User: What surface of the target does this minibinder cover? The target is an HTH merR-type domain-containing protein from a Deltaproteobacteria bacterium.

Target sequence: MSLKRELIHVSDLLNRASISRRTLGIYRKFGIVEPVMRERGRPLFAVEAVETIERITRLRNDLGVNIAGAQVILEMRRKIEDLQGSLKEVVEFVHENLGEELERCRNCEPKPPVPKPLYRPPQKG

Starting binder: DDDDYTPAELRAMLEDALEAYIEADENDKELRDILYEALFDFTGDDEALSDRLYDSIKERMNKEEDEASKKQAFIDFIEEFLAANPSLQ

Backbone model:
Amino acid sequence: MSLKRELIHVSDLLNRASISRRTLGIYRKFGIVEPVMRERGRPLFAVEAVETIERITRLRNDLGVNIAGAQVILEMRRKIEDLQGSLKEVVEFVHENLGEELERCRNCEPKPPVPKPLYRPPQKG
Amino acid sequence: DDDDYTPAELRAMLEDALEAYIEADENDKELRDILYEALFDFTGDDEALSDRLYDSIKERMNKEEDEASKKQAFIDFIEEFLAANPSLQ
């Protein structure tokens, strides 16, 4: 079975996200969601659009902000999440290198391998 | 509040999409896609009905040569369709 991006039609999106067609039109105009492709003109959305819409809806309800404000907040949260992920990678890199330094020191290794620079993201080849 | 489109609004949006498509000589792929999407909105996402409406509208319009006649053929067809399908009014 070929695993493809799960795509849903407008009616499914509206039902799952509990929004009106008018609201979806507004979110599309602001670029918050957009169709991934069209099938004979009919727009298809990634199923992940449901969660995006739910998040912006919660922000509007919880904070009382308009759509433009909710969009800015979502963008800032995305940037924070990206920074947190980068920080996690740095911490893991330091932890691995600190562990190697402690073992080298305890075992008195004269010349350890230099697997990585002081700061460099892991690479998978 | 979820203030959705009324049937009259959906019809007006469909008419606007058709007008734009006709004005582009029915050769603009993006406008055709927008027209087809408006049909889906108008029918409440009924695929079979939307396909039949699209084909019927094209058939009626293809019998006309100018934009005004094509627009009138569309209006006439939609009024006939709504009279036969009152649940969409």

Model: It covers an arginine-rich face of the target: Ser11, Ser20, the helical residues Arg21, Arg22 and Arg28, and the strands and turn from Arg38 to Pro43. The binder meets it with acidic and aromatic side chains, mainly from its opening loop and its second and third helices. However plausible they look, all structures and binding effects here are computed, not measured.

User: Binder Tyr5 rests against target Arg21 and Arg22. Is binding impaired by Tyr5→Trp?

Model: Yes, severely, in the prediction. No reliable binding arrangement emerges, perhaps because the larger ring fits poorly beside those arginines. The starting binder remains the parent sequence, the best so far and the basis for the next candidate.

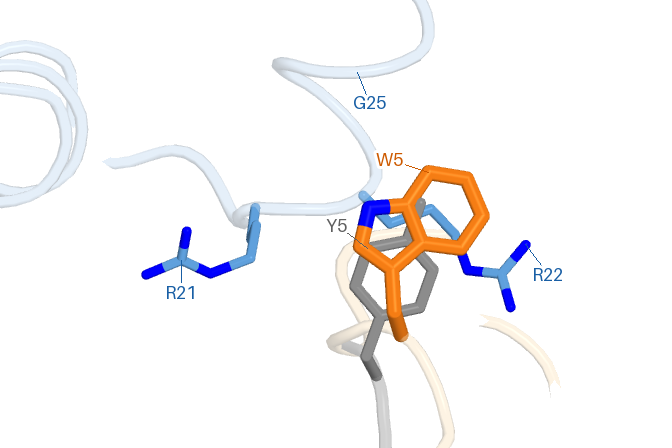
Tyr5→Trp near target Arg21 and Arg22, with the old side chain gray, the new one orange and target residues blue. Each close-up shows one of several predicted models, with close polar atoms joined by dashes; the text goes by what most predictions agree on, which may be fewer bonds.

User: Binder Asp45 lies against target Ser11. Statement: Asp45→Ala would impair recognition of the target. True?

Model: True, predicted recognition falls sharply, and the binder's placement becomes uncertain. Alanine probably lacks the polar group this spot favors.

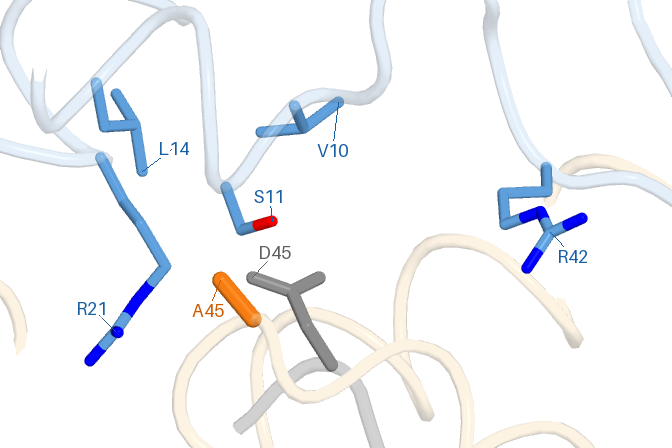
Asp45→Ala near target Ser11, Arg21 and Arg42.

User: Back at binder Tyr5, beside target Arg21 and Arg22, is there any binding benefit from Tyr5→His?

Model: None. It's a major predicted liability, leaving no dependable model of the complex. Histidine's smaller ring may be a poorer partner for arginine.

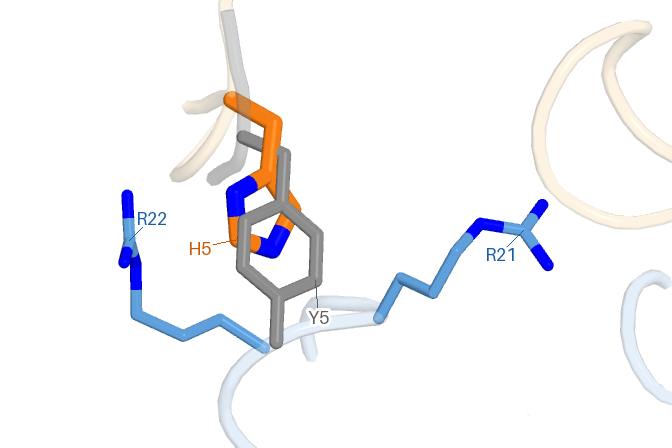
Tyr5→His laid onto the earlier design's pose, near target Arg21 and Arg22.

User: Binder Asp4 touches target Ser20 and hydrogen-bonds with the backbone at Arg21 and Arg22, while binder Phe40 leans on target Arg42. Asp4→Ser with Phe40→Val: keep or toss?

Model: Toss; predicted binding is much worse, with no trustworthy fit. A charge and a ring disappear together, so either could be responsible.

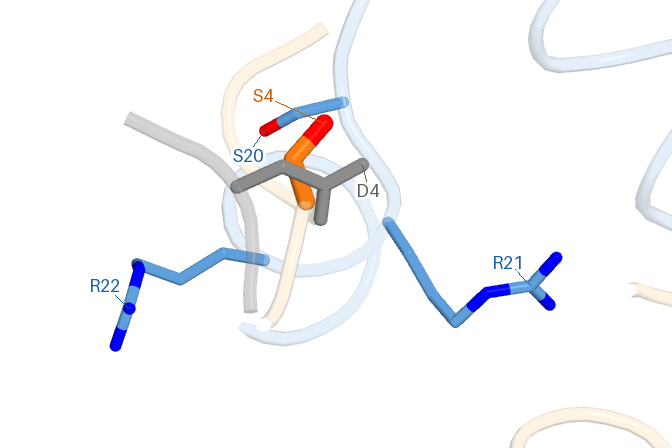
Asp4→Ser laid onto the earlier design's pose, near target Ser20, Arg21 and Arg22.

User: Could Asp4→Val with Phe40→Leu, at those same contacts, cost the binder some of its grip?

Model: Yes, the modelled grip loosens greatly, and the complex is again unresolved. Valine's side chain cannot hydrogen-bond and leucine has no aromatic face, but their effects can't be separated.

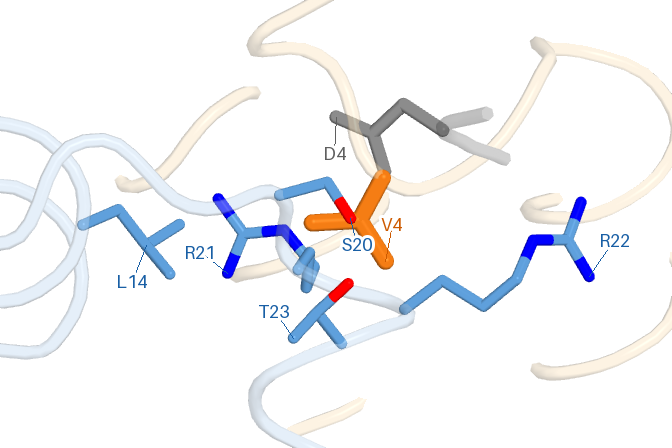
Asp4→Val laid onto the earlier design's pose, near target Ser20, Arg21 and Arg22.

User: Is Tyr5→Leu, replacing the ring against target Arg21 and Arg22, worth pursuing?

Model: No, it is predicted to bind far worse, without a clear position on the target. Taken with tryptophan and histidine, this suggests that tyrosine's particular shape and polarity matter. The parent sequence is still the starting binder.

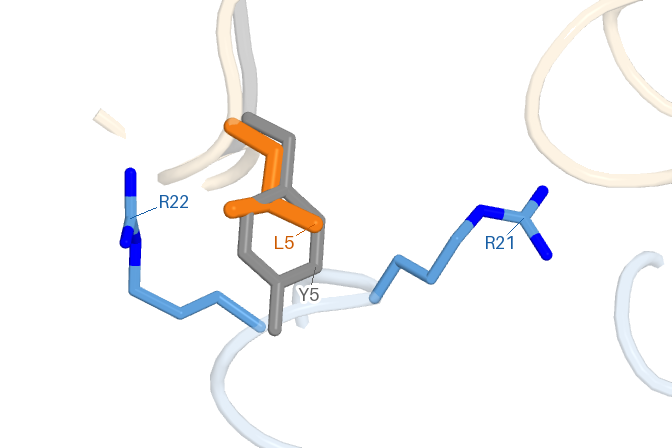
Tyr5→Leu laid onto the earlier design's pose, near target Arg21 and Arg22.

User: Binder Glu37, in the second helix, forms salt bridges with target Arg28 and Arg38 and touches Pro43. Is binding impaired by Glu37→Asp?

Model: Not at all; predicted binding is greatly enhanced, and this becomes the parent sequence. Asp37 keeps the salt bridges but leaves Pro43. Binder Asp33 gains a salt bridge to target Arg38 and loses touch with Gly41, while binder Glu47 settles against target Arg42. The shorter acid may let the charged surfaces mesh better.

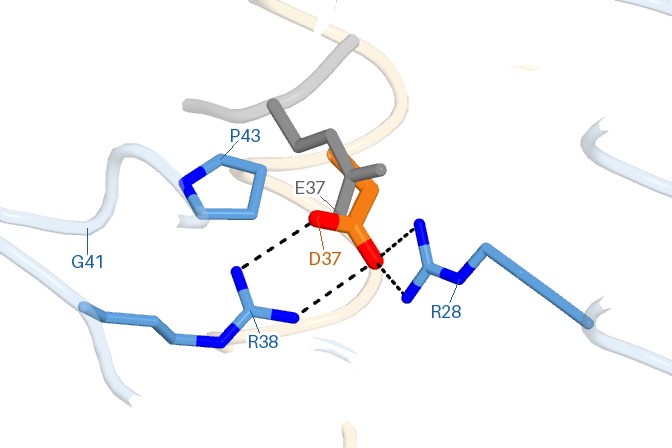
Glu37→Asp near target Arg28, Arg38 and Pro43.

User: Binder Glu59, in the third helix, has no lasting target contact. Statement: Glu59→Ala would impair recognition. True?

Model: Not true; predicted recognition stays about steady. Alanine is also out of contact, and binder Glu47's lost packing against target Arg42 seems to cost little. The change isn't carried forward.

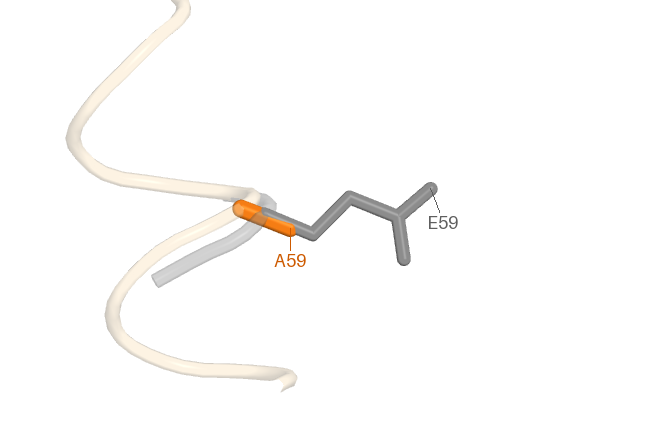
Glu59→Ala, with no target residue close enough to draw.

User: Binder Asp51, in the same helix, forms a salt bridge with target Arg40. Any binding benefit from Asp51→Tyr?

Model: None. It's a large predicted liability and is set aside. Tyrosine lies along Arg40 and hydrogen-bonds to its backbone, and binder Asp2 picks up hydrogen bonds to target Ser20. In this sequence, those gains apparently don't repay the lost charge pairing.

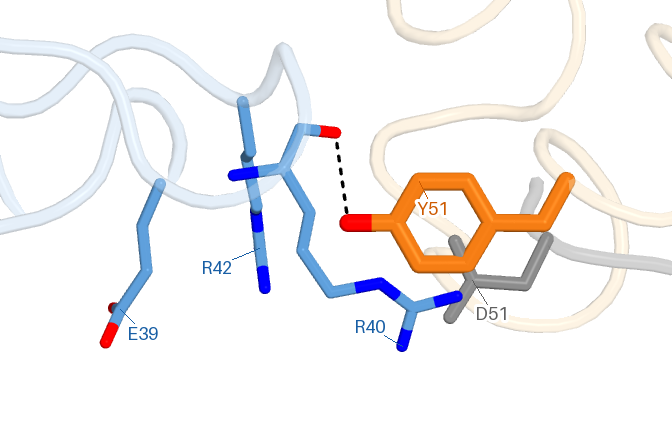
Asp51→Tyr near target Glu39, Arg40 and Arg42.

User: Binder Phe40 and Glu47 both press against target Arg42, and Glu47 now forms salt bridges with Arg40 and Arg42. Phe40→Ser with Glu47→Ala: keep or toss?

Model: Toss; computed binding worsens drastically, and no convincing complex forms. Stripping both a ring and an acid from around Arg42 is a likely cause, though neither is tested alone.

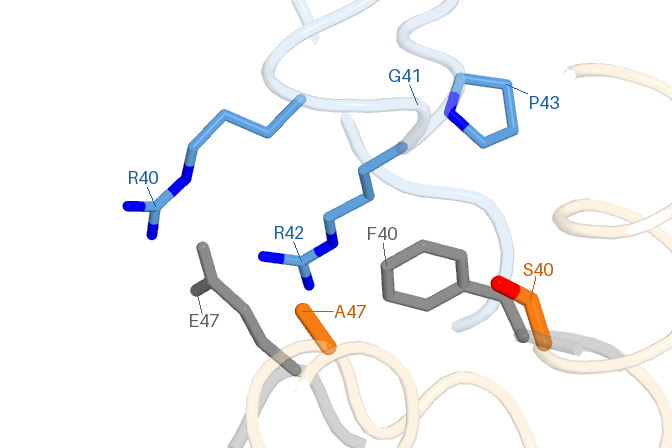
Phe40→Ser and Glu47→Ala near target Arg40, Gly41, Arg42 and Pro43.

User: Binder Leu31, in the second helix, makes no persistent target contact. Could Leu31→Glu cost some grip?

Model: Yes, the predicted grip loosens a great deal, so Leu31 stays. Glutamate doesn't reach the target either, but binder Asp45 gives up hydrogen bonds to target Ser11 and Arg42 and moves its salt bridge from Arg42 to Arg21. Binder Phe40 also meets target Pro43. The new charge may disturb the binder's own packing and shift the interface.

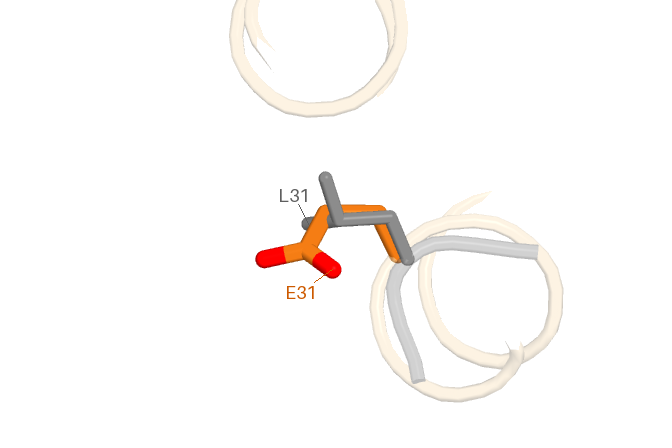
Leu31→Glu, with no target residue near enough to show.

User: Binder Asp33 sits against target Arg38 and forms a salt bridge with it. Is Asp33→Asn worth pursuing?

Model: Not for binding, which is predicted to be essentially unchanged. Asparagine keeps the packing without the salt bridge, so that charge looks dispensable, possibly because binder Asp37 also pairs with Arg38. The parent sequence keeps Asp33.

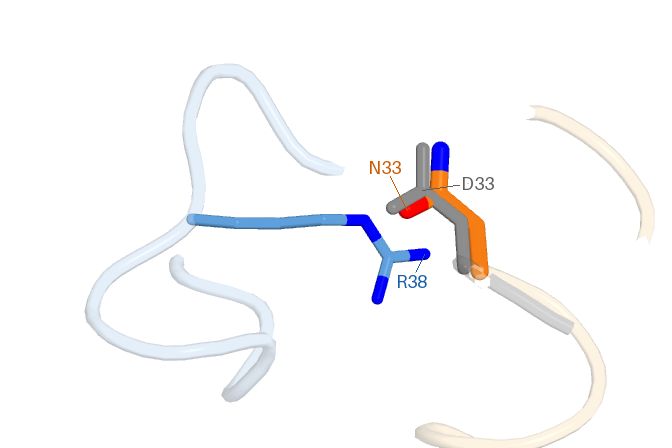
Asp33→Asn beside target Arg38.

User: Binder Tyr36 covers target Gly41. Is binding impaired by Tyr36→Gly?

Model: Yes, heavily, by prediction, and the binder has no well-defined position. Glycine removes the ring over the target's turn and may also destabilize the second helix.

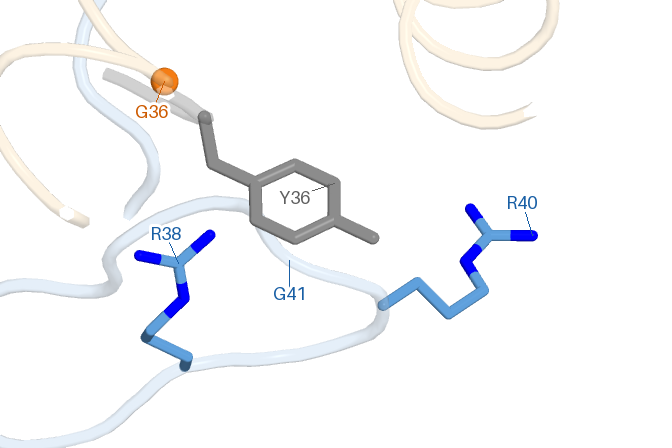
Tyr36→Gly near target Arg38, Arg40 and Gly41.

User: Binder Asp2 has no stable target contact in the current parent sequence. Statement: Asp2→Asn would impair recognition. True?

Model: True, modelled recognition is much poorer. Asparagine only grazes target Ser20. The contacts don't explain the drop, though weaker attraction to this positive face might.

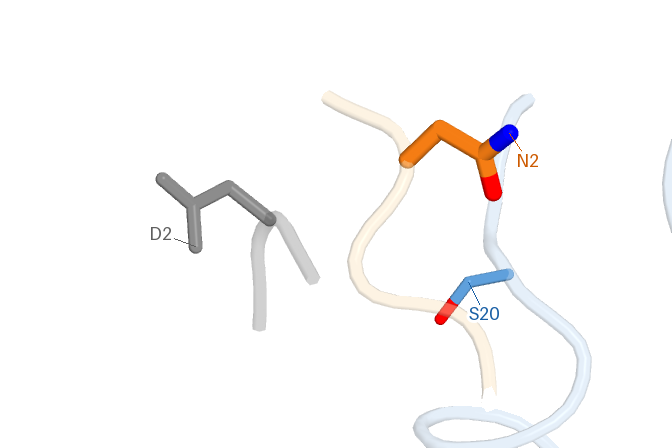
Asp2→Asn near target Ser20, with the old binder laid onto the new pose.

User: Binder Tyr5 still lies against target Arg21 and Arg22, and binder Leu31 is off the interface. Any benefit from Tyr5→Leu with Leu31→Ala?

Model: None. The pair is a serious predicted liability, yielding no credible complex. Tyr5→Leu alone does similar damage in the starting binder, so Leu31→Ala needn't be to blame. The parent sequence still carries only Glu37→Asp.

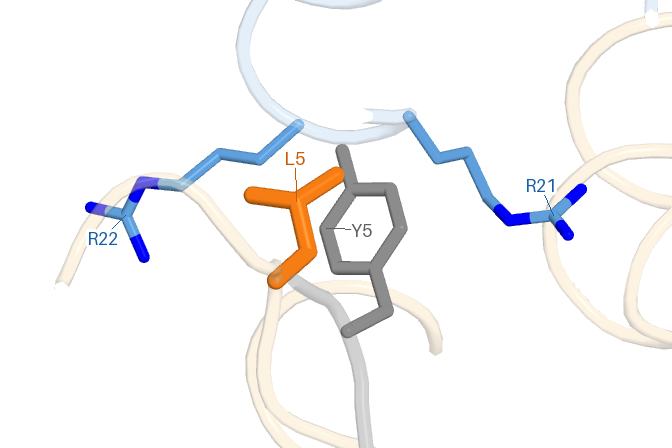
Tyr5→Leu near target Arg21 and Arg22.

User: Binder Glu19, in the first helix, has no regular target contact, while binder Asp51 pairs with target Arg40. Glu19→Asn with Asp51→Tyr: keep or toss?

Model: Keep; predicted binding improves, and both enter the parent sequence. Tyr51 lies along target Arg40 and hydrogen-bonds to the backbone of Glu39, while binder Asp2 gains hydrogen bonds to target Ser20 and Thr23. Since Asp51→Tyr alone fares far worse, Asn19 appears to make the difference when tyrosine is present. It stays out of contact, so how it helps is unclear, and it is untested alone.

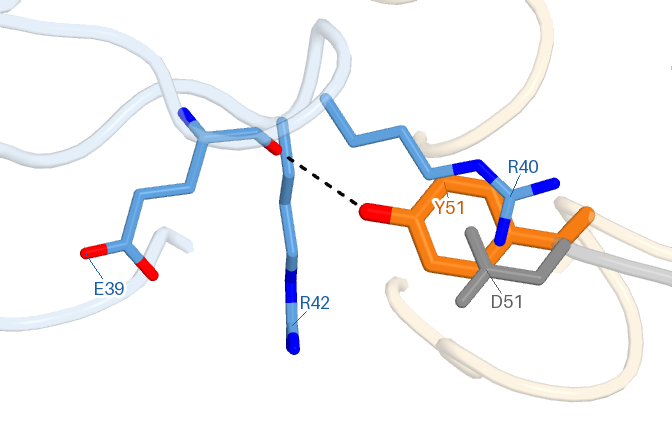
Asp51→Tyr, here part of a paired change, near target Glu39, Arg40 and Arg42.

User: Binder Asp33 now meets target Arg38 through packing, a backbone hydrogen bond and a salt bridge. Could Asp33→Asn cost some grip here?

Model: No, the predicted grip stays about as before. The packing and backbone bond survive, while the salt bridge goes, as do binder Asp2's bonds to target Ser20 and Thr23. Again the charge at this position seems optional, and the parent sequence stays as it is.

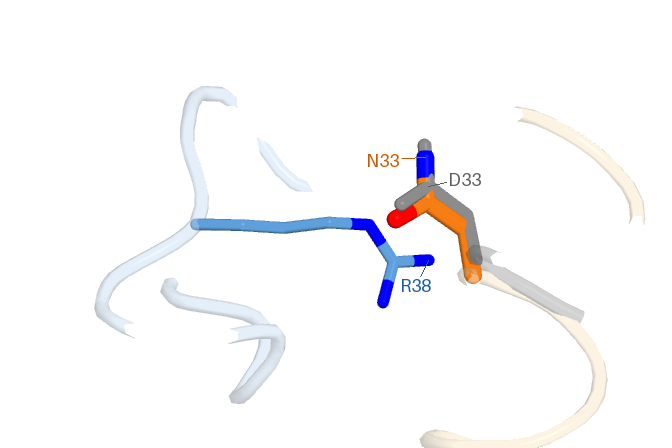
Asp33→Asn in the updated parent sequence, beside target Arg38.

User: Which design is best overall?

Model: The one carrying Glu19→Asn, Glu37→Asp and Asp51→Tyr. It is predicted to bind far better than the start, with a confidently modelled interface.

Final binder: DDDDYTPAELRAMLEDALNAYIEADENDKELRDILYDALFDFTGDDEALSYRLYDSIKERMNKEEDEASKKQAFIDFIEEFLAANPSLQ

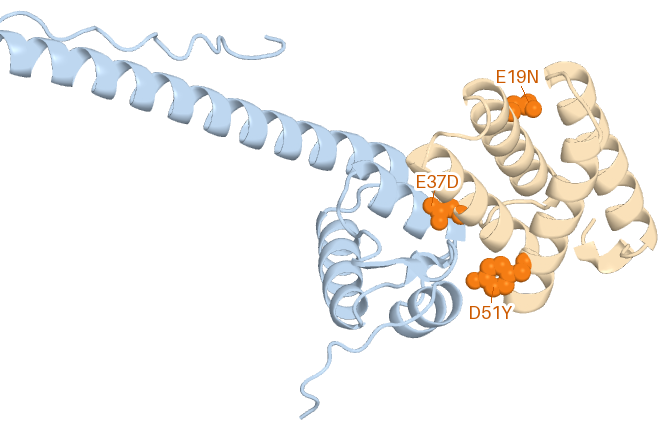
The final complex, with the target pale blue, the binder pale orange and side chains that differ from the start as orange spheres.

User: What does this target want from a binder?

Model: The predictions favor acids and aromatic rings fitted around its arginines. On the binder, that means a short acid at 37 for target Arg28 and Arg38, Tyr5 against target Arg21 and Arg22, Tyr36 over target Gly41, and Asp45 by target Ser11 and Arg42. Binder Phe40 and Glu47 at target Arg42, and Asp4 by target Ser20, also look worth keeping, though they are only changed in pairs. Binder Glu9, Asp41 and Asp55 add untested salt bridges to target Arg22, Arg21 and Arg40, respectively. Binder Tyr51 is favored only alongside Asn19.

The binder tolerates asparagine at 33 and alanine at 59. The predictions argue against replacing Tyr5, stripping the side chains at 36 or 45, neutralizing Asp2, or putting an acid at 31, even though that position makes no steady contact with the target.